# Designing a minibinder for a halobacterial amidase

A surface rich in carboxylates is comfortable in water, and a binder must compensate for whatever water it displaces. That is the problem posed by this site on a nicotinamidase-like amidase from Halobacteria, where acidic and other polar side chains mingle with a few nonpolar ones across helices and loops.

Target sequence: MPADTPDVYDRAGLDNEIGYGDSPALIVVDLQQGFTDPSCPLGGDLTAVVERTNALLEAAHDADCPVIVTRVITTHPEAADLGTWVQKIPTLEVLSADSEWVEFDDRLDLRDGDHRLDKRQASAFHETELQSMLSAWGVDTLIVAGCTTSGCVRATAVDGCAHGFRVIVPEESVGDRLEEPHAANLFDIHAKYGDVKPVDEVCEYLHDA

Starting minibinder, 67 residues: SRLDRLGARIDRYYESYDRWRARVSANPERRELLGPQLDEAKEALDEKRPAHERRMPEEYDRRRAAQ

Backbone model:
Amino acid sequence: MPADTPDVYDRAGLDNEIGYGDSPALIVVDLQQGFTDPSCPLGGDLTAVVERTNALLEAAHDADCPVIVTRVITTHPEAADLGTWVQKIPTLEVLSADSEWVEFDDRLDLRDGDHRLDKRQASAFHETELQSMLSAWGVDTLIVAGCTTSGCVRATAVDGCAHGFRVIVPEESVGDRLEEPHAANLFDIHAKYGDVKPVDEVCEYLHDA
Amino acid sequence: SRLDRLGARIDRYYESYDRWRARVSANPERRELLGPQLDEAKEALDEKRPAHERRMPEEYDRRRAAQ
């Protein structure tokens, strides 16, 4: 829980922690070349996020915890499958299936058994197989890492909560292009949607699960 | 090698950029909307290329000449 919670938040009951469940999954949101390399049109330098996410991947793999890795991708020549989102962010059209920018960051310690999930909106739940898979696996706890904190991470956390998951966001494994949106969205996630926790604590939970 | 892997990635970035530029250039409204982004992306990619070219200049010259 953040240290300087205002009194108005305490009165409202915000910042209550939902805690960990018994059956976790790790979802790594959009750590693809187009977002993690600052030489890419949509990119920022997310090296530290990738490194901390690898700690989670190792813990999840050691625990046989399901791992899902998402990417944003368009397979339509004019990115029409991204709908209004590409009108809002026209540069999203660079994430075509034939571009290097949809490839996962090769510094990630992925395994063949990790599920690759293509998405076309910010939330990993929106019109994807994610809900069906998590339900079939009996998952009750969704650990959300990746980028960006204010975008696809935020949207996935909100939807994860709405679908009834205990949402956990390991703080060092999420990142953004600017500090202010990053901090604000972690604040909002922790207040209302899930628990923001240190990566090392989440790794310890995964080892015990 | 690490330098070979880096060079191949930079080449694929240029290929991705060229495809993106071609799509944008085919539509006047998108050209106007995305022109500045294309310019910035090219500059960022060119900054990455000169550093890599110092390490493997002959390989990059061969690849670009084949285009």

Every statement about binding rests on a computed assessment of a modelled structure, with nothing measured. Each trial mutates the working design, meaning the best design so far, and is compared with it. All mutations are in the binder.

## Along the binder's helices

Trial 1. The starting design has no reliable placement on the target, so its residues have no assignable partners. What does R30G + A44P, both in helix 2, do?

Prediction: The pair is predicted to impair binding. The variant has no reliable placement either, so contacts cannot explain the result. Proline lacks a backbone amide hydrogen and glycine is very flexible, so either may unsettle the helix.

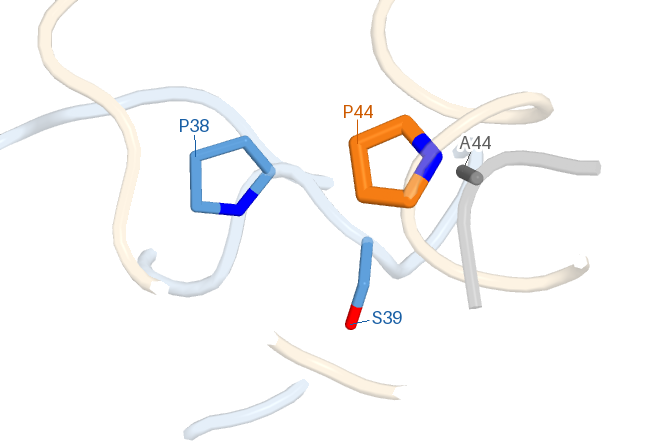
A44P near target Pro38 and Ser39, with the old side chain in gray, the new one in orange and target residues in blue. Dashes in these pictures mark polar contacts in a single prediction; a bond that most other predictions lack is treated as absent in the text.

Trial 2. In helix 1, binder Arg12 and Tyr17 likewise have no known partners. How does R12N + Y17V fare?

Prediction: Predicted binding is weaker, and no dependable interface emerges. Asparagine and valine are both relatively poor helix formers, which may contribute.

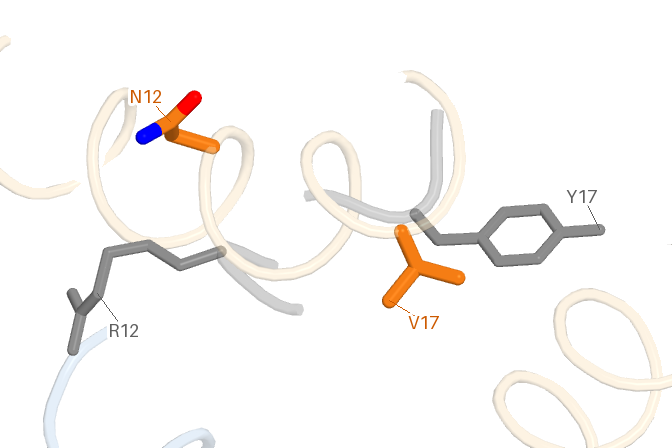
R12N + Y17V, with the old binder laid onto the new pose and no target residue near enough to draw.

Trial 3. What follows when R9D reverses the charge of binder Arg9, a helix 1 residue with no defined contacts?

Prediction: The mutation is predicted to destabilize the complex. Placement stays uncertain, though an added carboxylate could plausibly be repelled by so acidic a target.

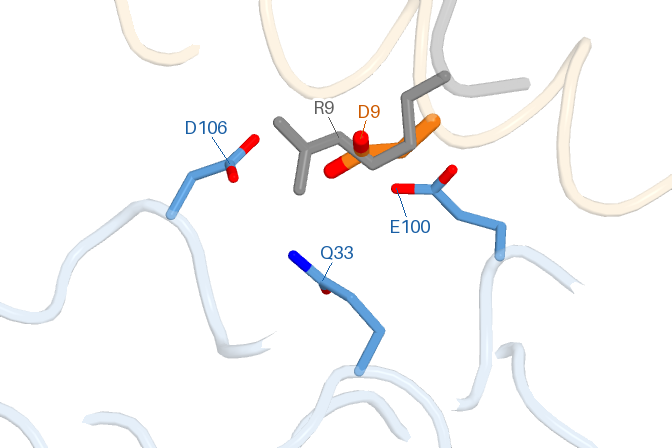
R9D with target Gln33, Glu100 and Asp106.

Trial 4. Binder Arg30 has no established partner. Does R30N, a shorter, neutral side chain in helix 2, make a difference?

Prediction: It is predicted to impair binding. There are no trustworthy contacts to interpret, but the loss of positive charge is a possible cause.

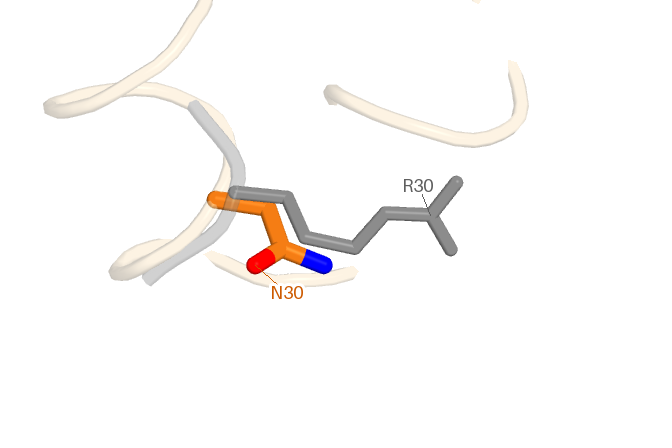
R30N, with the old binder superimposed on the new pose and no target residue within drawing range.

Trial 5. R9W + R30K replaces two binder arginines, neither with assigned contacts, by an aromatic ring and another cation. What is the effect?

Prediction: The variant has weaker predicted binding, so the starting sequence remains the working design. With placement still unresolved, contacts offer no explanation, and the two effects cannot be separated.

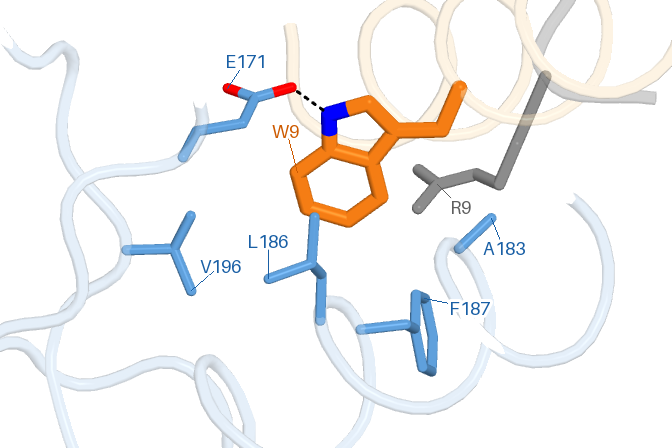
R9W, with the old binder laid onto the new pose, near target Glu171, Ala183, Leu186, Phe187 and Val196.

Trial 6. How does the design respond to R19G + V24A, which shortens two helix 1 residues whose partners are unknown?

Prediction: Together the mutations are predicted to destabilize the complex. No clear binding mode appears. Removing a positive charge or putting glycine in a helix could each be responsible.

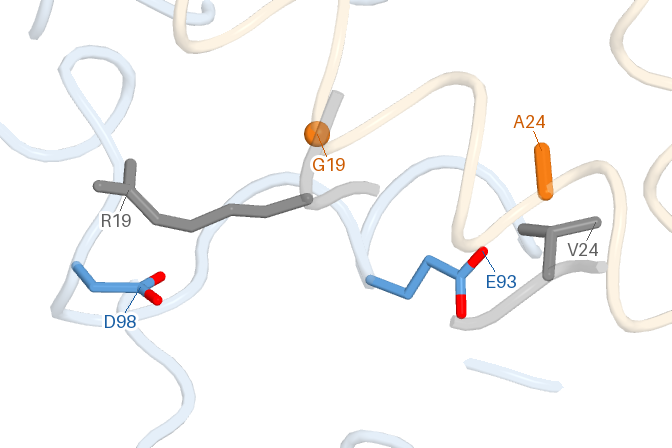
R19G + V24A with target Glu93 and Asp98.

Trial 7. Binder Arg30 and Ala41, in helix 2, have no defined contacts. What comes of R30K + A41M?

Prediction: Predicted binding is far stronger, and both mutations enter the working design. The binder now takes up a well-defined position. Its Lys30 forms salt bridges with target Glu78 and Glu93 and lies against the latter, while its Met41 nestles against target Cys40, Pro41 and Trp101.

Methionine probably reaches a nonpolar patch that alanine is too short to cover, and lysine complements the acids. R30K also appears in trial 5 without a gain, but neither mutation is tried alone, so the credit belongs to the pair.

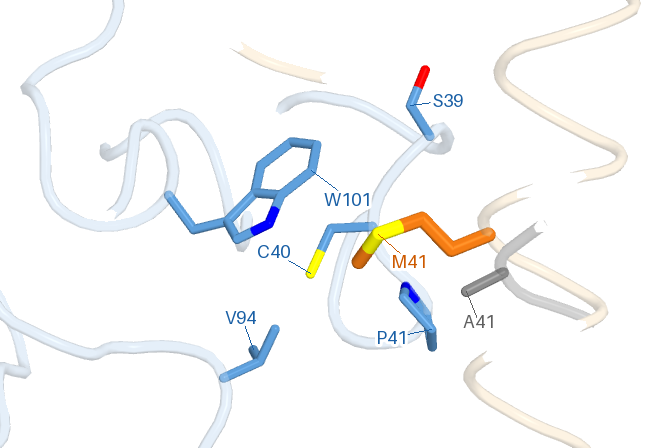
A41M among target Ser39, Cys40, Pro41, Val94 and Trp101.

Trial 8. In helix 1, binder Ser16 rests against target Ser99 and Trp101 and hydrogen-bonds to the Glu100 backbone. Binder Arg23 only grazes target Pro77, Glu93, Ser96 and Asp98. What does S16D + R23V do?

Prediction: It is predicted to impair binding severely, and the binder loses its defined position. Aspartate may fit poorly where a small hydroxyl meets the target backbone. Both changes also make the binder more negative beside an acidic surface.

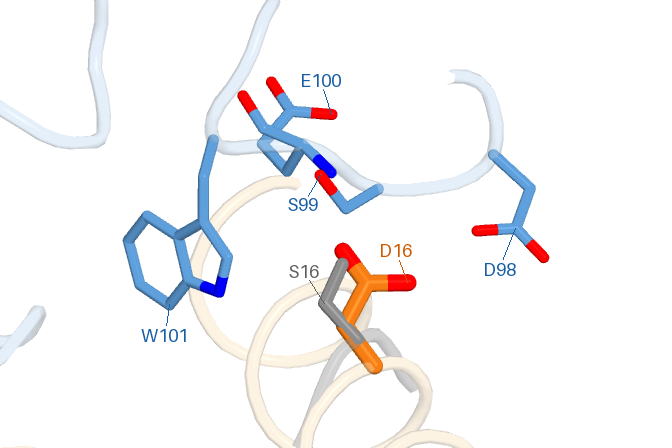
S16D, with the variant laid onto the earlier design's pose, beside target Asp98, Ser99, Glu100 and Trp101.

Trial 9. Binder Pro50 sits in helix 2 and makes no consistent contact with the target. Does P50A matter?

Prediction: The mutation is predicted to stabilize the complex and is carried forward. Ala50 has no lasting target contact either, so the benefit is presumably indirect. Restoring a backbone hydrogen bond may steady the helix that carries binder Lys30 and Met41.

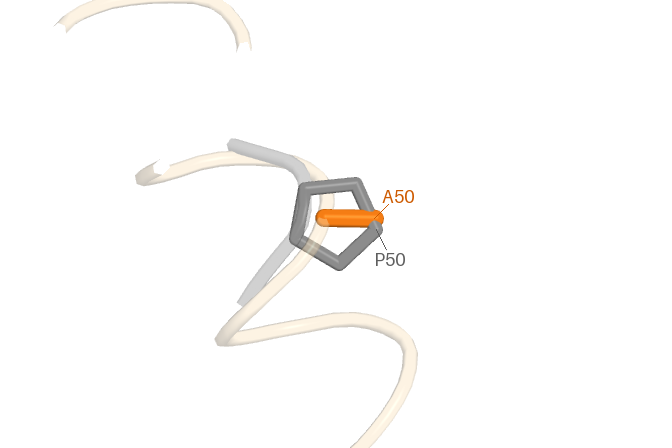
P50A, with no target residue close enough to show.

## Around target Pro90 and Glu93

Trial 10. Binder Leu34 lies against target Pro90 and Glu93, and binder Met41 against target Cys40, Pro41 and Trp101. How does L34N + M41F, in helix 2, fare?

Prediction: Predicted binding is much weaker, and the variant cannot be placed reliably. Asparagine may give up leucine's nonpolar contact, or a rigid phenyl ring may not fit where flexible methionine does. The trial cannot distinguish these explanations.

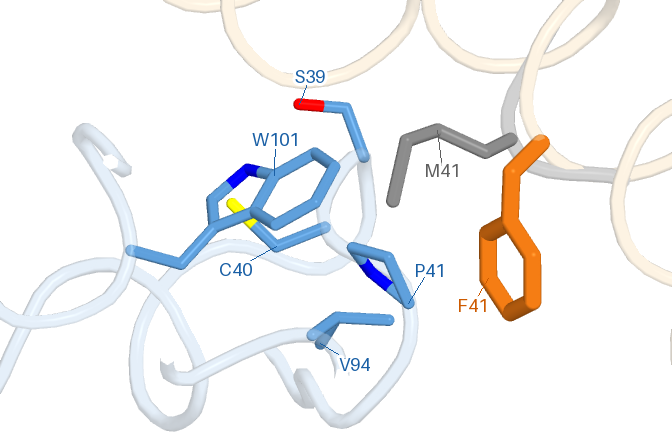
M41F with target Ser39, Cys40, Pro41, Val94 and Trp101.

Trial 11. Binder Arg23 now just brushes target Glu93, Ser96 and Asp98. What happens with R23Q alone?

Prediction: The change is predicted to destabilize the complex greatly. Gln23 only skims target Pro77, although binder Arg19 gains contact with target Asp98. Such light contacts hardly explain so large an effect. Arginine's charge may attract the nearby carboxylates without close packing, which would also fit the loss in the trial containing R23V.

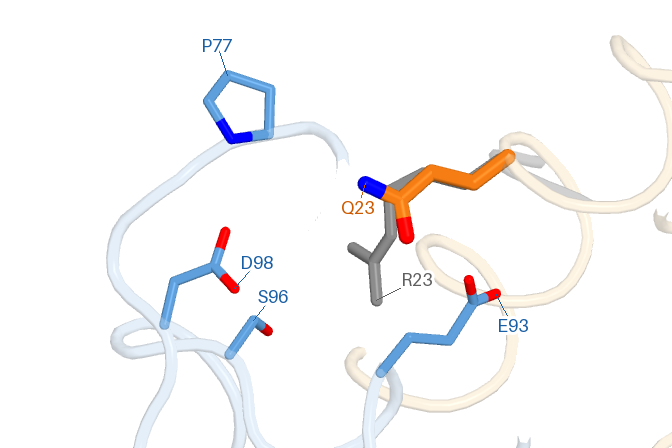
R23Q with target Pro77, Glu93, Ser96 and Asp98.

Trial 12. Binder Val24 lightly touches target Glu93, while binder Lys30 forms salt bridges with target Glu78 and Glu93. What is the effect of V24M + K30T?

Prediction: The pair is predicted to impair binding sharply, leaving no dependable interface. Threonine cannot replace lysine's charge or reach, which is a likely cause, though crowding by the larger Met24 is also possible.

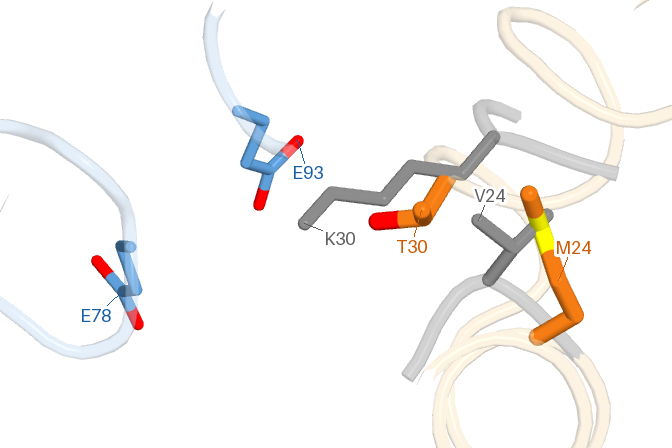
V24M + K30T with target Glu78 and Glu93.

## Around target Trp101 and Pro41

Trial 13. Binder Tyr13, in helix 1, hydrogen-bonds to target Gln33 and Asp37 and lies against them, Glu100 and Trp101. Binder Leu33, in helix 2, touches target Pro90. What does Y13K + L33D bring?

Prediction: Predicted binding is essentially unchanged, and the working design stays as it is. Lys13 keeps the hydrogen bond to target Gln33 and the packing with Gln33, Glu100 and Trp101, and it forms a salt bridge with Asp37. Binder Asp33 has no steady partner, and binder Ser16 loses contact with target Trp101. A gain may offset a loss, or both mutations may be nearly neutral.

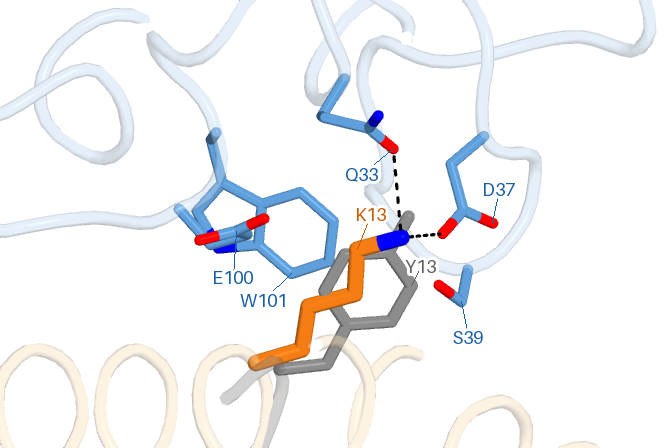
Y13K with target Gln33, Asp37, Ser39, Glu100 and Trp101.

Trial 14. Binder Ser16 meets target Ser99, Trp101 and the Glu100 backbone, and binder Leu34 meets target Pro90 and Glu93. How does S16A + L34E compare?

Prediction: This variant has far weaker predicted binding and no settled position. Alanine lacks serine's hydrogen-bonding hydroxyl, and glutamate would put a negative charge beside target Glu93. Either could account for the loss.

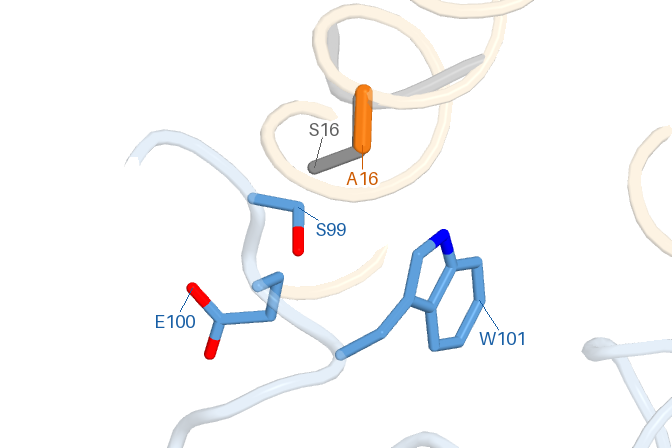
S16A, with the variant superimposed on the earlier design's pose, near target Ser99, Glu100 and Trp101.

Trial 15. Binder Val24 has only a glancing contact with target Glu93, and binder Gln37, in helix 2, leans on target Pro41. What follows from V24N + Q37L?

Prediction: The mutations are predicted to destabilize the complex severely, and the binder's placement becomes uncertain. The earlier contacts do not clearly explain this. Asparagine may weaken helix 1, or branched leucine may fit poorly in glutamine's place.

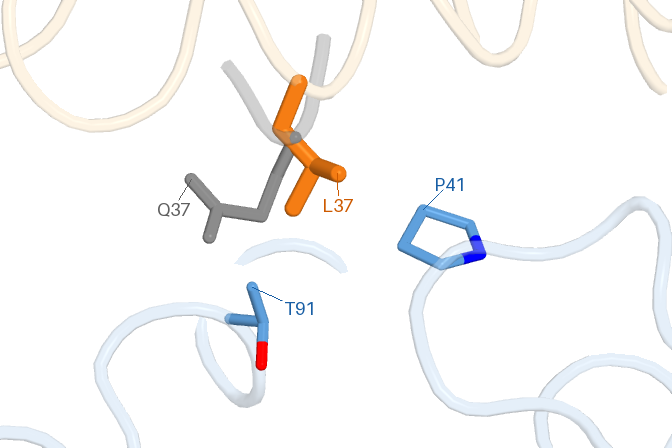
Q37L with target Pro41 and Thr91.

Trial 16. Binder Trp20, in helix 1, lies across target Pro41, Thr91 and Val94 and hydrogen-bonds to Glu93. What does exchanging aromatic rings through W20F do?

Prediction: It is predicted to impair binding greatly. Phe20 touches target Glu93 and Val94, but loses the hydrogen bond and the contacts with Pro41 and Thr91. Binder Met41 gains target Val94 and loses Cys40, while binder Leu34 and Gln37 part from target Glu93 and Pro41, respectively. The indole's breadth and its NH group probably help seat both helices in a way the smaller ring cannot.

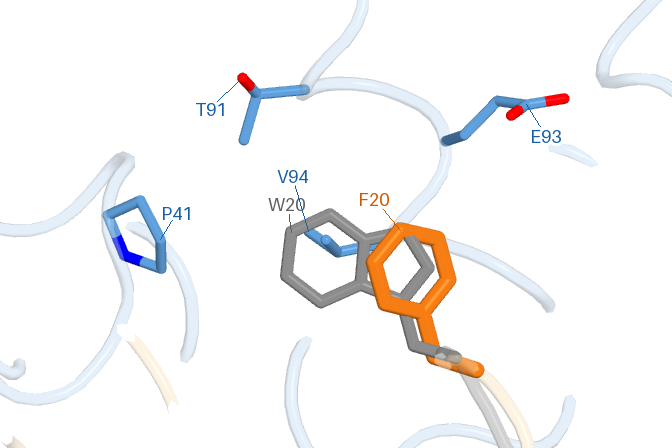
W20F with target Pro41, Thr91, Glu93 and Val94.

## Around target Asp37

Trial 17. Binder Lys48, in helix 2, forms a salt bridge with target Asp37. How does K48N fare?

Prediction: Predicted binding is much weaker. Asn48 hydrogen-bonds to target Ser39, and the salt bridge is gone. A short, neutral amide apparently cannot make up for the lost charge pairing at this loop.

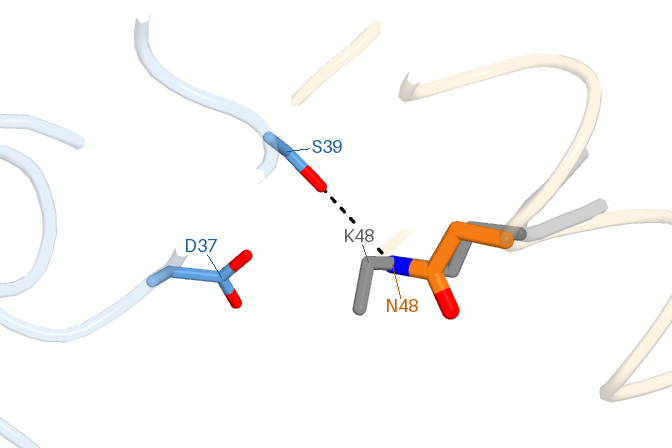
K48N with target Asp37 and Ser39.

Trial 18. Binder Arg9 forms a salt bridge with target Asp106. Binder Tyr13 hydrogen-bonds to target Gln33 and Asp37 and rests against them, Glu100 and Trp101. What is the effect of R9K + Y13Q?

Prediction: The pair is predicted to improve binding and joins the working design. Lys9 keeps the salt bridge and adds contact with target Gln33. Gln13 retains the hydrogen bonds and the packing against target Glu100 and Trp101, though not against Gln33 and Asp37.

Elsewhere, binder Arg23 gains a salt bridge with target Asp98 and binder Lys48 a hydrogen bond to target Ser39, while binder Ser16 loses contact with target Trp101. The slimmer side chains may let the helices settle into better polar pairings, but neither mutation can be credited alone.

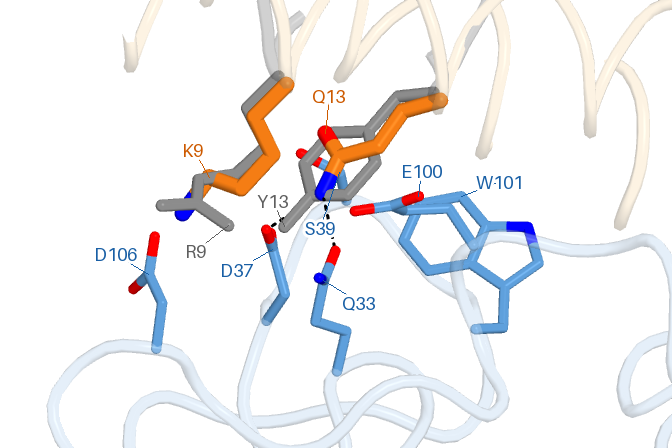
R9K + Y13Q with target Gln33, Asp37, Ser39, Glu100, Trp101 and Asp106.

## The whole interface

The best design overall carries R9K + Y13Q + R30K + A41M + P50A. Its modelled interface is well defined, and its predicted binding is far stronger than that of the starting design.

Final sequence: SRLDRLGAKIDRQYESYDRWRARVSANPEKRELLGPQLDEMKEALDEKRAAHERRMPEEYDRRRAAQ

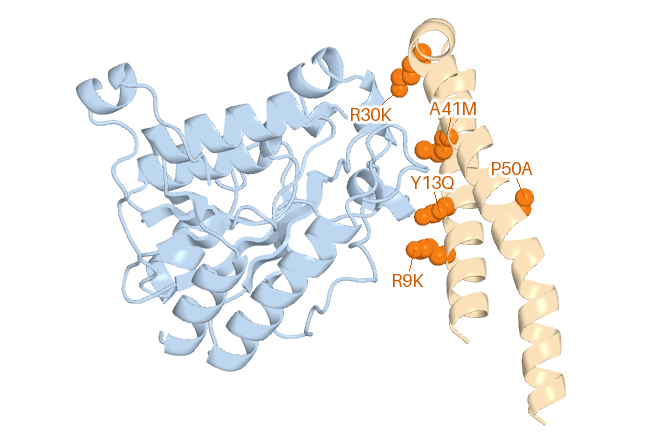
The final complex, with the target in pale blue, the binder in pale orange and side chains that differ from the start as orange spheres.

The predictions favor a nonpolar center bordered by positive charge. At the center, binder position 20 suits a broad aromatic side chain that can donate a hydrogen bond: Trp20 rests on target Val94 and bonds to Glu93. Flexible binder Met41 covers target Cys40, Pro41 and Trp101, and binder Leu34 meets target Pro90, although the evidence for these two comes from paired mutations.

Around that center, long cationic side chains are favored. Binder Lys9 pairs with target Asp106, Arg12 with Glu100, Arg19 and Arg23 with Asp98, Lys30 with Glu78 and Glu93, and Lys48 with Asp37. Single mutations within the defined interface make the clearest case for positions 23 and 48. The best design also keeps a hydrogen-bonding side chain at binder position 13, a small hydroxyl at 16 and glutamine at 37.

The predictions argue against neutralizing those cations, shrinking Trp20, placing carboxylates opposite the target's acids, and leaving proline within a binder helix, even at a position with no steady target contact.